# Editing a nanobody against a DUF4440 protein

The surface this nanobody covers has two neighbouring parts: the side of a helix near the target's N-terminus, and a turn between two strands near its C-terminus. Together they present a mix of greasy, aromatic and charged side chains. The target is a DUF4440 domain-containing protein from Bacillales, and the sequence here may be just one domain of it.

Target: MENESAALKKHLCQLEQMLLKPEIRSSPKEPEKLLADDFFEFGSSGVDEGGLNIRKMTLYDFKIHPLSENAVLPTFRVKDETRRQDTLRSSIWKFCDGRWQMFFHQGTLIKS

Starting nanobody: EVQLVESGGGLVQAGGSLRLSCVASGITFLDFEMAWYRQPPGNERDWVATIWSDITYYADSVKGRFTVSRDNAKNTLYLQMNSLEPEDTATYYCWDGLEAIWGQGTLVTVSS

The two are predicted to dock like this:
Amino acid sequence: MENESAALKKHLCQLEQMLLKPEIRSSPKEPEKLLADDFFEFGSSGVDEGGLNIRKMTLYDFKIHPLSENAVLPTFRVKDETRRQDTLRSSIWKFCDGRWQMFFHQGTLIKS
Amino acid sequence: EVQLVESGGGLVQAGGSLRLSCVASGITFLDFEMAWYRQPPGNERDWVATIWSDITYYADSVKGRFTVSRDNAKNTLYLQMNSLEPEDTATYYCWDGLEAIWGQGTLVTVSS
């Protein structure tokens, strides 16, 4: 039980980190491999931050919050060193049809 | 180029056992999500089992009878199928979650 939770945390952290990689973010097909068919999100800024997909972003303070056996809410921070912005992030991942899929994502700018 | 090649299918009597293998060639992705799916004759593909890290998930219809495992040194995913039933008759496919690719399939026929 505890080993499974730690392994799930590591796995979902890896999936979230893949979505931050420039080569993934710049490809129209790579993010779709990790998304649910009915995926939706609310953007923190509502824009694609000037159209560049090459950004230096670091994920930290990653935590998971199990909602059920097959649904998990990760929460984490993203430091965008290119734009000098920090955001709080949350996602809902579900295990469906044999794989973990991101169902929902939301980012919120961090203000002092 | 990444390829998945399944083997080990065949004809077996009800109550029997088979072990399927899926050899990954090219770049290994065995530390990511990998899964077995099956397509019964005339039906849609069904999920069977998923493994990531050392964590396994099973469809209800195969729990307690099938075991998914992997050998990273051989780049091979396994499915041990015990207590086979005629309803397990299908073409079994290996799936890799990192590249979202499928193998060619191996036929399992369970006779009554």
């Amino acid at each position: 039980m505890e080993n499974e939770s730690a392994a799930l945390k590591k796995h979902l952290c890896q999936l979230e980190q893949m979505l931050l990689k420039p080569e993934i973010r710049s490809s129209p097909k790579e993010p779709e491999k990790l998304l649910a068919d009915d995926f939706f999100e609310f953007g923190s800024s509502g824009v694609d931050e000037g159209g560049l997909n090459i950004r230096k972003m670091t994920l930290y303070d990653f935590k998971i919050h199990p909602l059920s056996e097959n649904a998990v809410l990760p929460t984490f921070r993203v430091k965008d060193e290119t734009r000098r912005q920090d955001t709080l992030r949350s996602s809902i991942w579900k295990f469906c049809d044999g794989r973990w899929q991101m169902f929902f994502h939301q980012g919120t700018l961090i203000k002092s | 180029e990444v390829q998945l090649v399944e083997s080990g299918g065949g004809l077996v009597q009800a109550g029997g056992s088979l072990r399927l293998s899926c050899v990954a060639s090219g770049i290994t992705f065995l530390d990511f999500e990998m899964a077995w799916y099956r397509q019964p004759p005339g039906n849609e593909r069904d999920w069977v089992a998923t493994i990531w890290s050392d964590i396994t998930y099973y469809a209800d219809s195969v729990k307690g009878r099938f075991t998914v495992s992997r050998d990273n040194a051989k780049n091979t995913l396994y499915l041990q199928m015990n207590s086979l039933e005629p309803e397990d008759t299908a073409t079994y496919y290996c799936w890799d979650g990192l590249e979202a690719i499928w193998g060619q399939g191996t036929l399992v026929t369970v006779s009554s």

All structures and outcomes below are computed, not measured. Residues are numbered sequentially along each chain, without an antibody numbering scheme. Every edit is to the nanobody, and each variant is built on and compared with the current lead, initially the starting design.

## 1. E33D

E33, in CDR1, hydrogen-bonds to the target's H11 and the backbone of W100, and rests against both residues and R99. What is E33D predicted to do to the strength of the complex?

Prediction: It weakens it, so the edit is dropped.

D33 only grazes the target's R99, and contacts shift around the nanobody's T50, W52 and Y57. Aspartate keeps the charge but is one carbon shorter, probably too short to reach glutamate's hydrogen-bond partners.

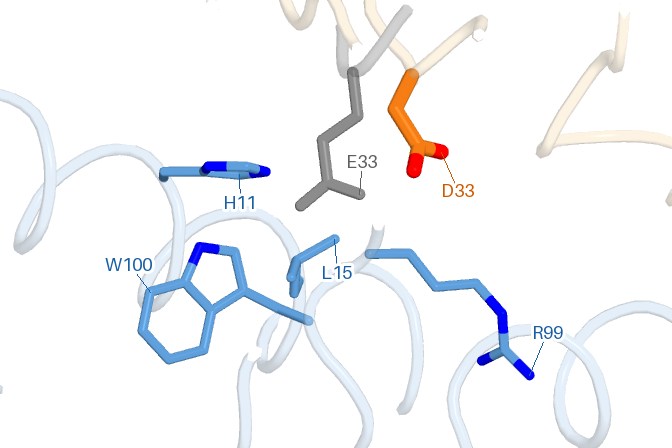
E33D beside the target's H11, L15, R99 and W100, with the old side chain gray, the new one orange and target residues blue. Each close-up shows one of several predicted models, with close polar atoms joined by dashes; the description keeps to bonds found in a majority of the models.

## 2. Y57W

Y57, in CDR2, lies against the target's aromatic pair, F95 and W100. Is predicted binding diminished in the Y57W variant?

Prediction: Yes, greatly. Y57 stays.

The variant cannot be placed reliably on the target, leaving no new contacts to inspect. A larger ring system might seem suited to aromatic neighbours, but tryptophan may be too bulky here.

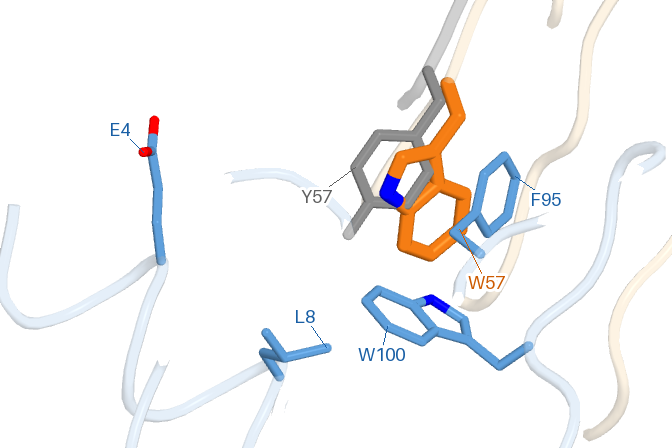
Y57W with the target's E4, L8, F95 and W100.

## 3. D54S

D54, in CDR2, has no consistent contact with the target. Is D54S expected to strengthen the nanobody's hold?

Prediction: No, binding stays roughly where it was, and the current lead stands.

S54 brushes the target's E2, while framework residue Y37 loses its packing against the target's D97. Position 54 seems too peripheral for its charge to matter much.

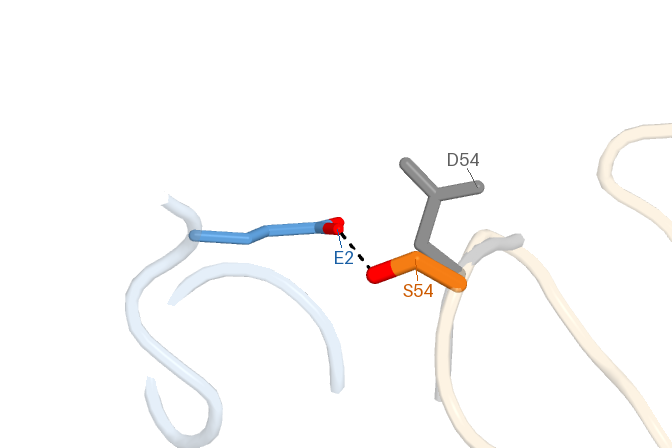
D54S near the target's E2.

## 4. I55L

I55, in CDR2, meets E4 and A7 on the target's first helix. How is modelled binding affected by I55L?

Prediction: It isn't, really. The edit is not kept.

Leucine keeps those contacts and also reaches the target's L8 and H11. Meanwhile, the nanobody's E33 loses its hydrogen bond and packing with H11. With smaller shifts nearby, the gains and losses may cancel.

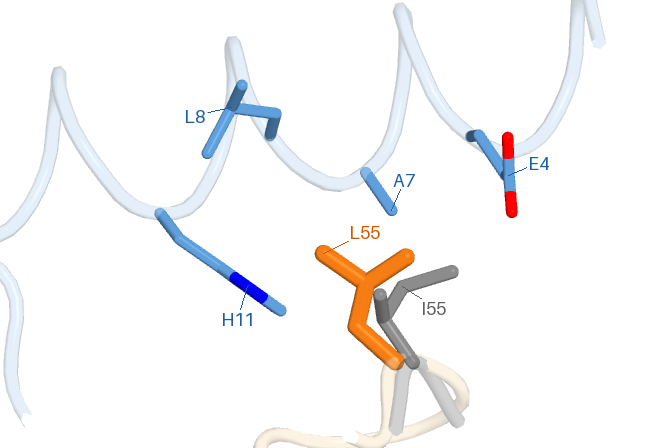
I55L with the target's E4, A7, L8 and H11.

## 5. T50Q

T50, in CDR2, sits against the target's F95 and G98 and hydrogen-bonds to the G98 backbone. Does T50Q improve complementarity in the modelled interface?

Prediction: No, binding worsens sharply. T50 remains.

No dependable binding geometry emerges. Glutamine can form hydrogen bonds too, but a residue this close to the target's backbone probably has little room to grow.

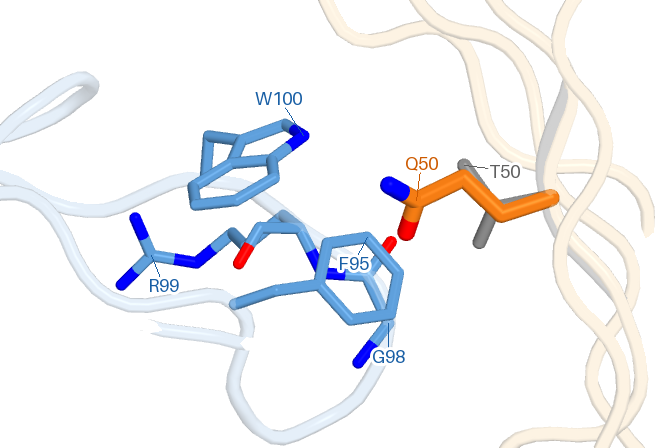
T50Q laid onto the earlier design's pose, with the target's F95, G98, R99 and W100.

## 6. F32I, E33P and L98R

F32, in CDR1, covers the target's L15 and M18. E33 bonds to the target's H11 and W100 backbone, and L98, in CDR3, touches M18. What are F32I, E33P and L98R predicted to do to the strength of the complex?

Prediction: They weaken it severely, and none is kept.

The complex has no trustworthy arrangement. Proline cannot reproduce glutamate's hydrogen bonds, isoleucine removes a ring, and arginine brings charge to a greasy contact. Any of these could be responsible.

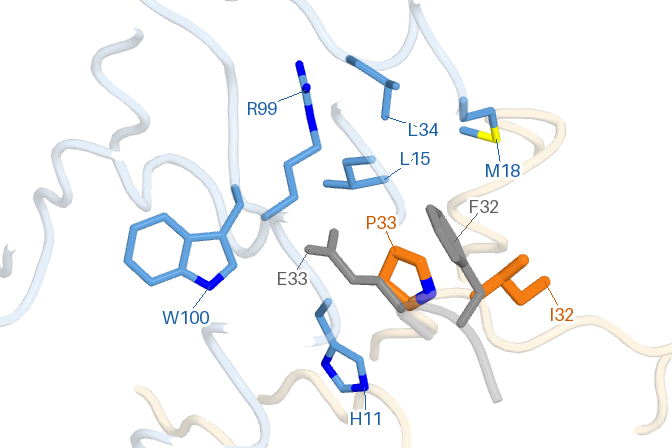
E33P and F32I with the target's H11, L15, M18, L34, R99 and W100.

## 7. F32L, Y57F and E99M

F32 contacts the target's L15 and M18, Y57 contacts its F95 and W100, and E99, in CDR3, forms a salt bridge with its K33. Is predicted binding diminished with F32L, Y57F and E99M?

Prediction: Yes, heavily. The current lead is unchanged.

The nanobody's placement becomes uncertain. The first two edits look conservative, but the set removes a ring, a hydroxyl and a charge pair at once, and their effects cannot be separated.

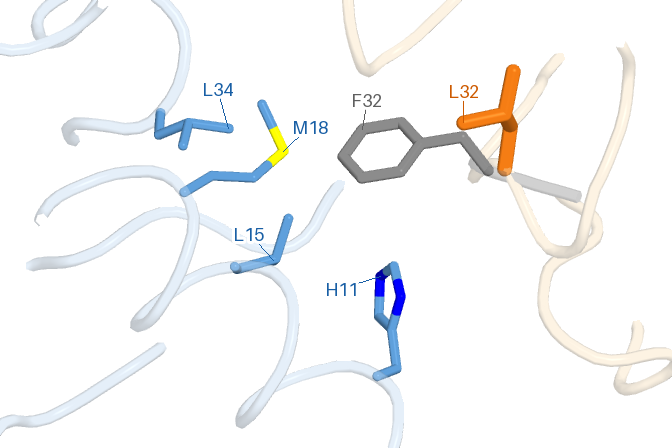
F32L with the target's H11, L15, M18 and L34.

## 8. Y57K

Y57 rests its ring against the target's F95 and W100. Is Y57K expected to strengthen how the nanobody holds on?

Prediction: Yes, it strengthens binding. This variant becomes the current lead.

K57 gives up the target's W100 but still touches F95, and adds a hydrogen bond to N70 in a neighbouring loop. The nanobody's T50 and W52 lose some packing. Lysine probably suits the spot because its slender carbon chain can lie along F95 while its amine reaches a polar partner, a fit that rigid rings may not manage.

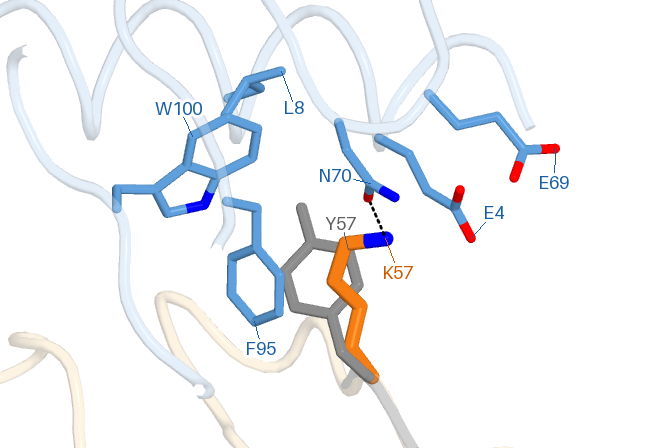
Y57K with the target's E4, L8, E69, N70, F95 and W100.

## 9. E33I, T50V and E99D

In the current lead, E33 bonds to the target's H11 and W100 backbone, and T50 to its G98 backbone. E99 uses its own backbone to bond to the target's K33. How is modelled binding affected by E33I, T50V and E99D?

Prediction: Very negatively. All three are discarded.

No clear pose survives. Isoleucine and valine lack polar side-chain groups, so lost hydrogen bonds are a plausible cause, though no single edit can be blamed.

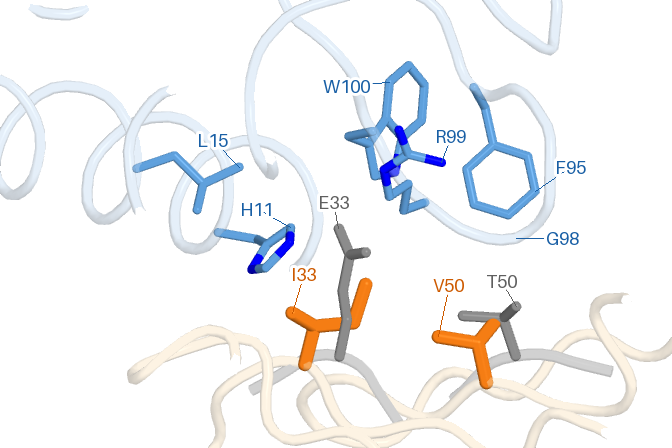
E33I and T50V with the target's H11, L15, F95, G98, R99 and W100.

## 10. S53G

S53, in CDR2, makes only glancing contact with the target's A7. Does S53G improve complementarity in the modelled interface?

Prediction: No, binding is essentially unchanged. S53 stays.

G53 has no lasting contact with the target, which suggests the serine side chain contributes little.

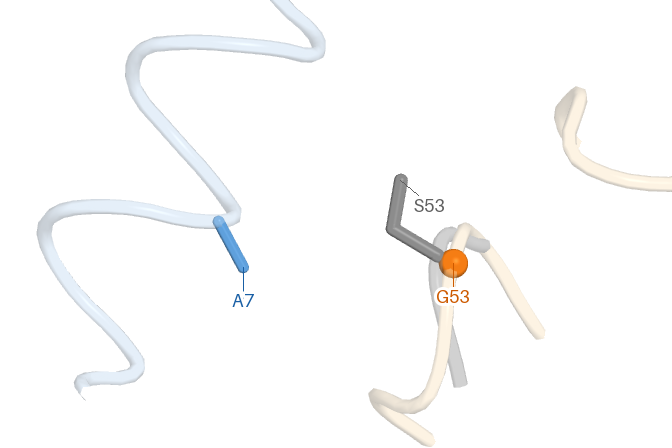
S53G near the target's A7.

## 11. F32D, S53F and K57M

F32 lies on the target's L15 and M18, S53 skims its A7, and K57 touches its F95 while bonding to N70. What are F32D, S53F and K57M predicted to do to the strength of the complex?

Prediction: They weaken it drastically and are set aside.

The binding mode is unresolved. Aspartate puts a charge against a hydrophobic patch, phenylalanine adds bulk beside the helix, and methionine lacks lysine's amine. Each is a reasonable suspect.

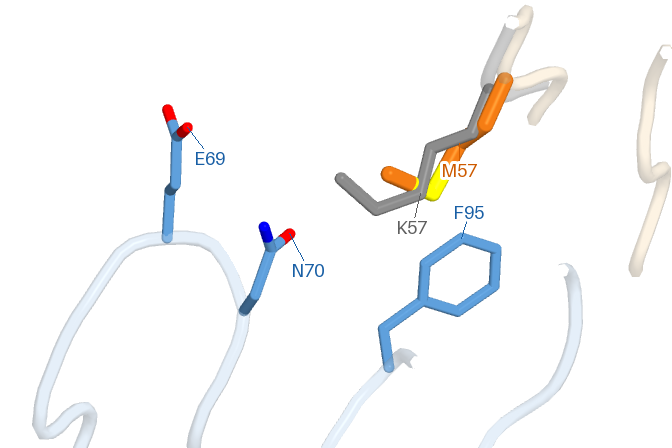
K57M with the target's E69, N70 and F95.

## 12. S53T

S53 sits at the edge of contact with the target's A7. Is predicted binding diminished in the S53T variant?

Prediction: No, it is about the same, and the current lead holds.

T53 settles more fully against the target's A7, presumably through its extra methyl group. That small addition apparently counts for little.

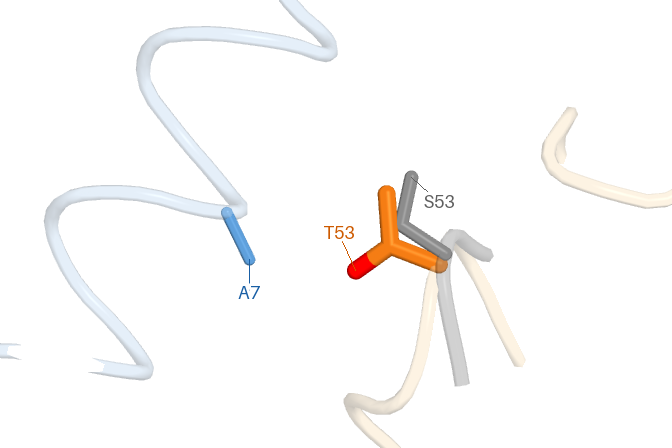
S53T beside the target's A7.

## 13. W52R

W52, in CDR2, spans both parts of the target's surface, touching L8 and H11 on the helix and F95 and W100 on the strands. Is W52R expected to strengthen the nanobody's hold?

Prediction: No, binding gets much weaker. The edit is dropped.

The variant finds no convincing position on the target. Arginine can stack with rings, but its charge and flexibility probably make it a poor filler for this largely nonpolar space.

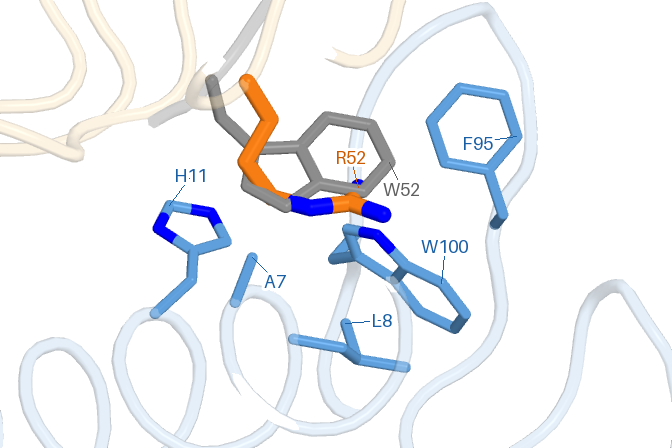
W52R with the target's A7, L8, H11, F95 and W100.

## 14. A35I, S53A and K57T

A35, in CDR1, lightly touches the target's G98, and S53 its A7. K57 contacts the target's F95 and bonds to N70. How is modelled binding affected by A35I, S53A and K57T?

Prediction: Negatively. None is carried forward.

I35 gains contact with the target's R99, and A53 still grazes A7. T57 keeps F95 but loses the N70 bond. Since other small residues at 53 change little, suspicion falls on the shorter reach at 57 or the added bulk at 35.

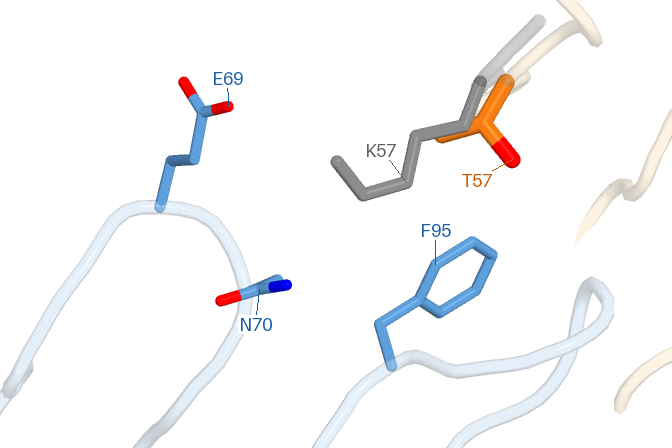
K57T with the target's E69, N70 and F95.

## 15. T50D

T50 touches the target's F95 and hydrogen-bonds to its G98 backbone. Does T50D improve complementarity in the modelled interface?

Prediction: No, binding worsens greatly. T50 is retained.

There is no reliable complex to examine. Aspartate is close to threonine in size, but differs in shape and cannot ordinarily donate a side-chain hydrogen bond. Burying its charge may add to the cost.

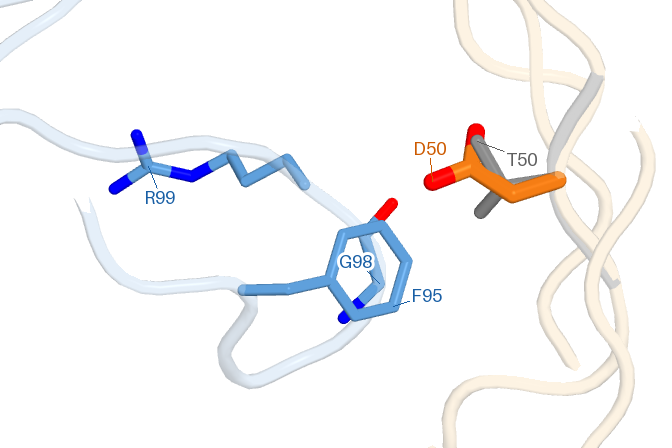
T50D laid onto the earlier design's pose, with the target's F95, G98 and R99.

## 16. W52Y, D54S and I55L

W52 contacts the target's L8, H11, F95 and W100. D54 has no regular partner, and I55 meets the target's E4 and A7. What are W52Y, D54S and I55L predicted to do to the strength of the complex?

Prediction: They strengthen it. All three join Y57K in the current lead.

Y52 keeps the target's H11 and W100, L55 adds L8 to E4 and A7, and S54 brushes A7. The nanobody's K57 gains a hydrogen bond to the target's E69 backbone. The smaller ring may leave room for leucine to take over L8. D54S and I55L each did little alone in the starting design, but W52Y is never tested alone, so the credit belongs to the set.

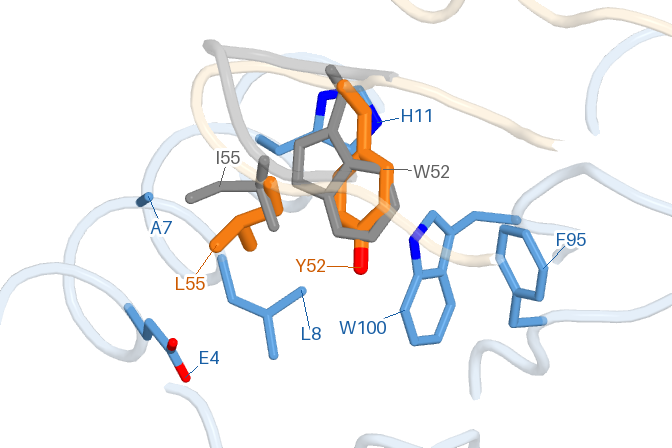
W52Y and I55L with the target's E4, A7, L8, H11, F95 and W100.

## 17. Y52R

Y52 rests against the target's H11 and W100. Is predicted binding diminished in the Y52R variant?

Prediction: Yes, severely. Y52 stays.

As with W52R, the nanobody has no well-defined placement. Arginine fares badly in place of either ring, suggesting that this position needs an uncharged aromatic face.

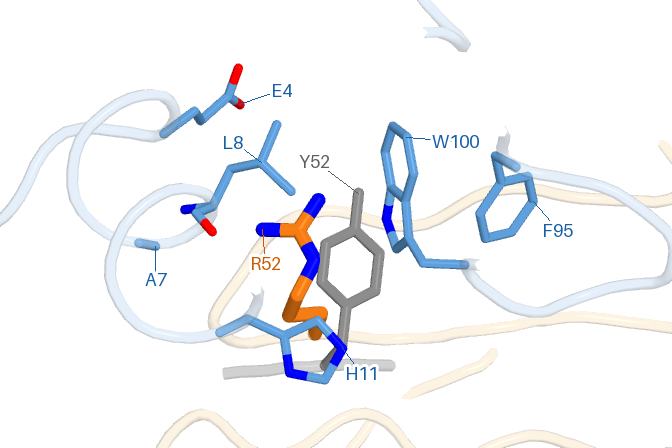
Y52R with the target's E4, A7, L8, H11, F95 and W100.

## 18. T50N

T50 still lies against the target's F95 and bonds to its G98 backbone. Is T50N expected to strengthen how the nanobody holds on?

Prediction: No, binding gets far weaker. The edit is not kept.

N50 preserves both interactions, and Y52 gains a hydrogen bond to the target's W100. However, the target's H11 loses its packing with F32 and its bond to E33. These changes do not fully explain so large a drop, though threonine's compact, branched shape may help seat the rest of the interface.

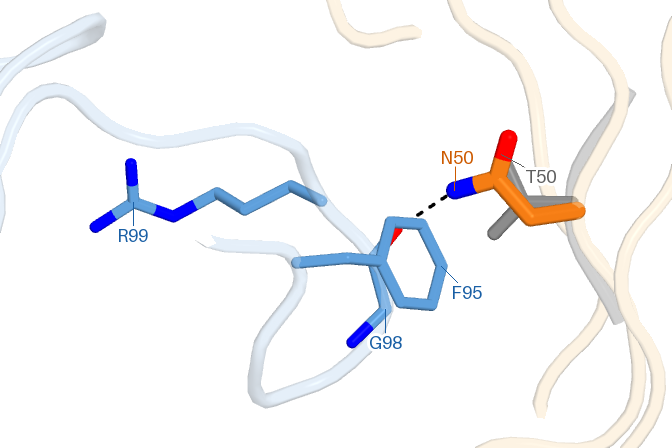
T50N with the target's F95, G98 and R99.

## The resulting design

The best design overall is variant 16, carrying W52Y, D54S, I55L and Y57K, all in CDR2. Its predicted binding is far better than the starting design's, although confidence in the modelled interface is only moderate.

Final nanobody: EVQLVESGGGLVQAGGSLRLSCVASGITFLDFEMAWYRQPPGNERDWVATIYSSLTKYADSVKGRFTVSRDNAKNTLYLQMNSLEPEDTATYYCWDGLEAIWGQGTLVTVSS

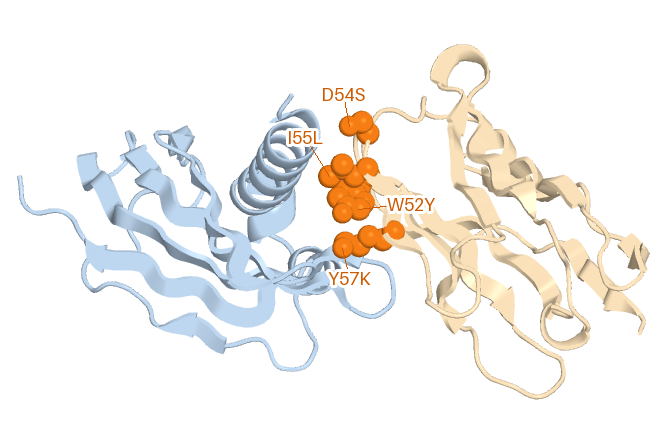
The whole final complex, with the target pale blue, the nanobody pale orange and side chains that differ from the start as orange spheres.

## What this target wants from a binder

The predictions favor a binder that ties the target's first helix to the strands beside it. That means glutamate at nanobody position 33, long enough to bond to the target's H11 and W100 backbone, and an aromatic residue at 52 against those same residues. Tyrosine does well there alongside S54 and L55, with the leucine covering the target's E4, A7 and L8.

At position 50 they favor threonine, fitted against the target's F95 and G98 backbone. At 57 they favor lysine, which runs past the target's F95 to bond with E69 and N70.

The nanobody's F32 covers the target's H11, L15 and M18 and looks worth keeping, though it is only ever changed alongside other edits. Its Y37, W47 and W95 contact the target's turn region and are untested. Positions 53 and 54 tolerate the small residues tried.

The predictions argue against shortening E33, putting arginine at 52 or tryptophan at 57, and replacing T50, even with another small polar residue.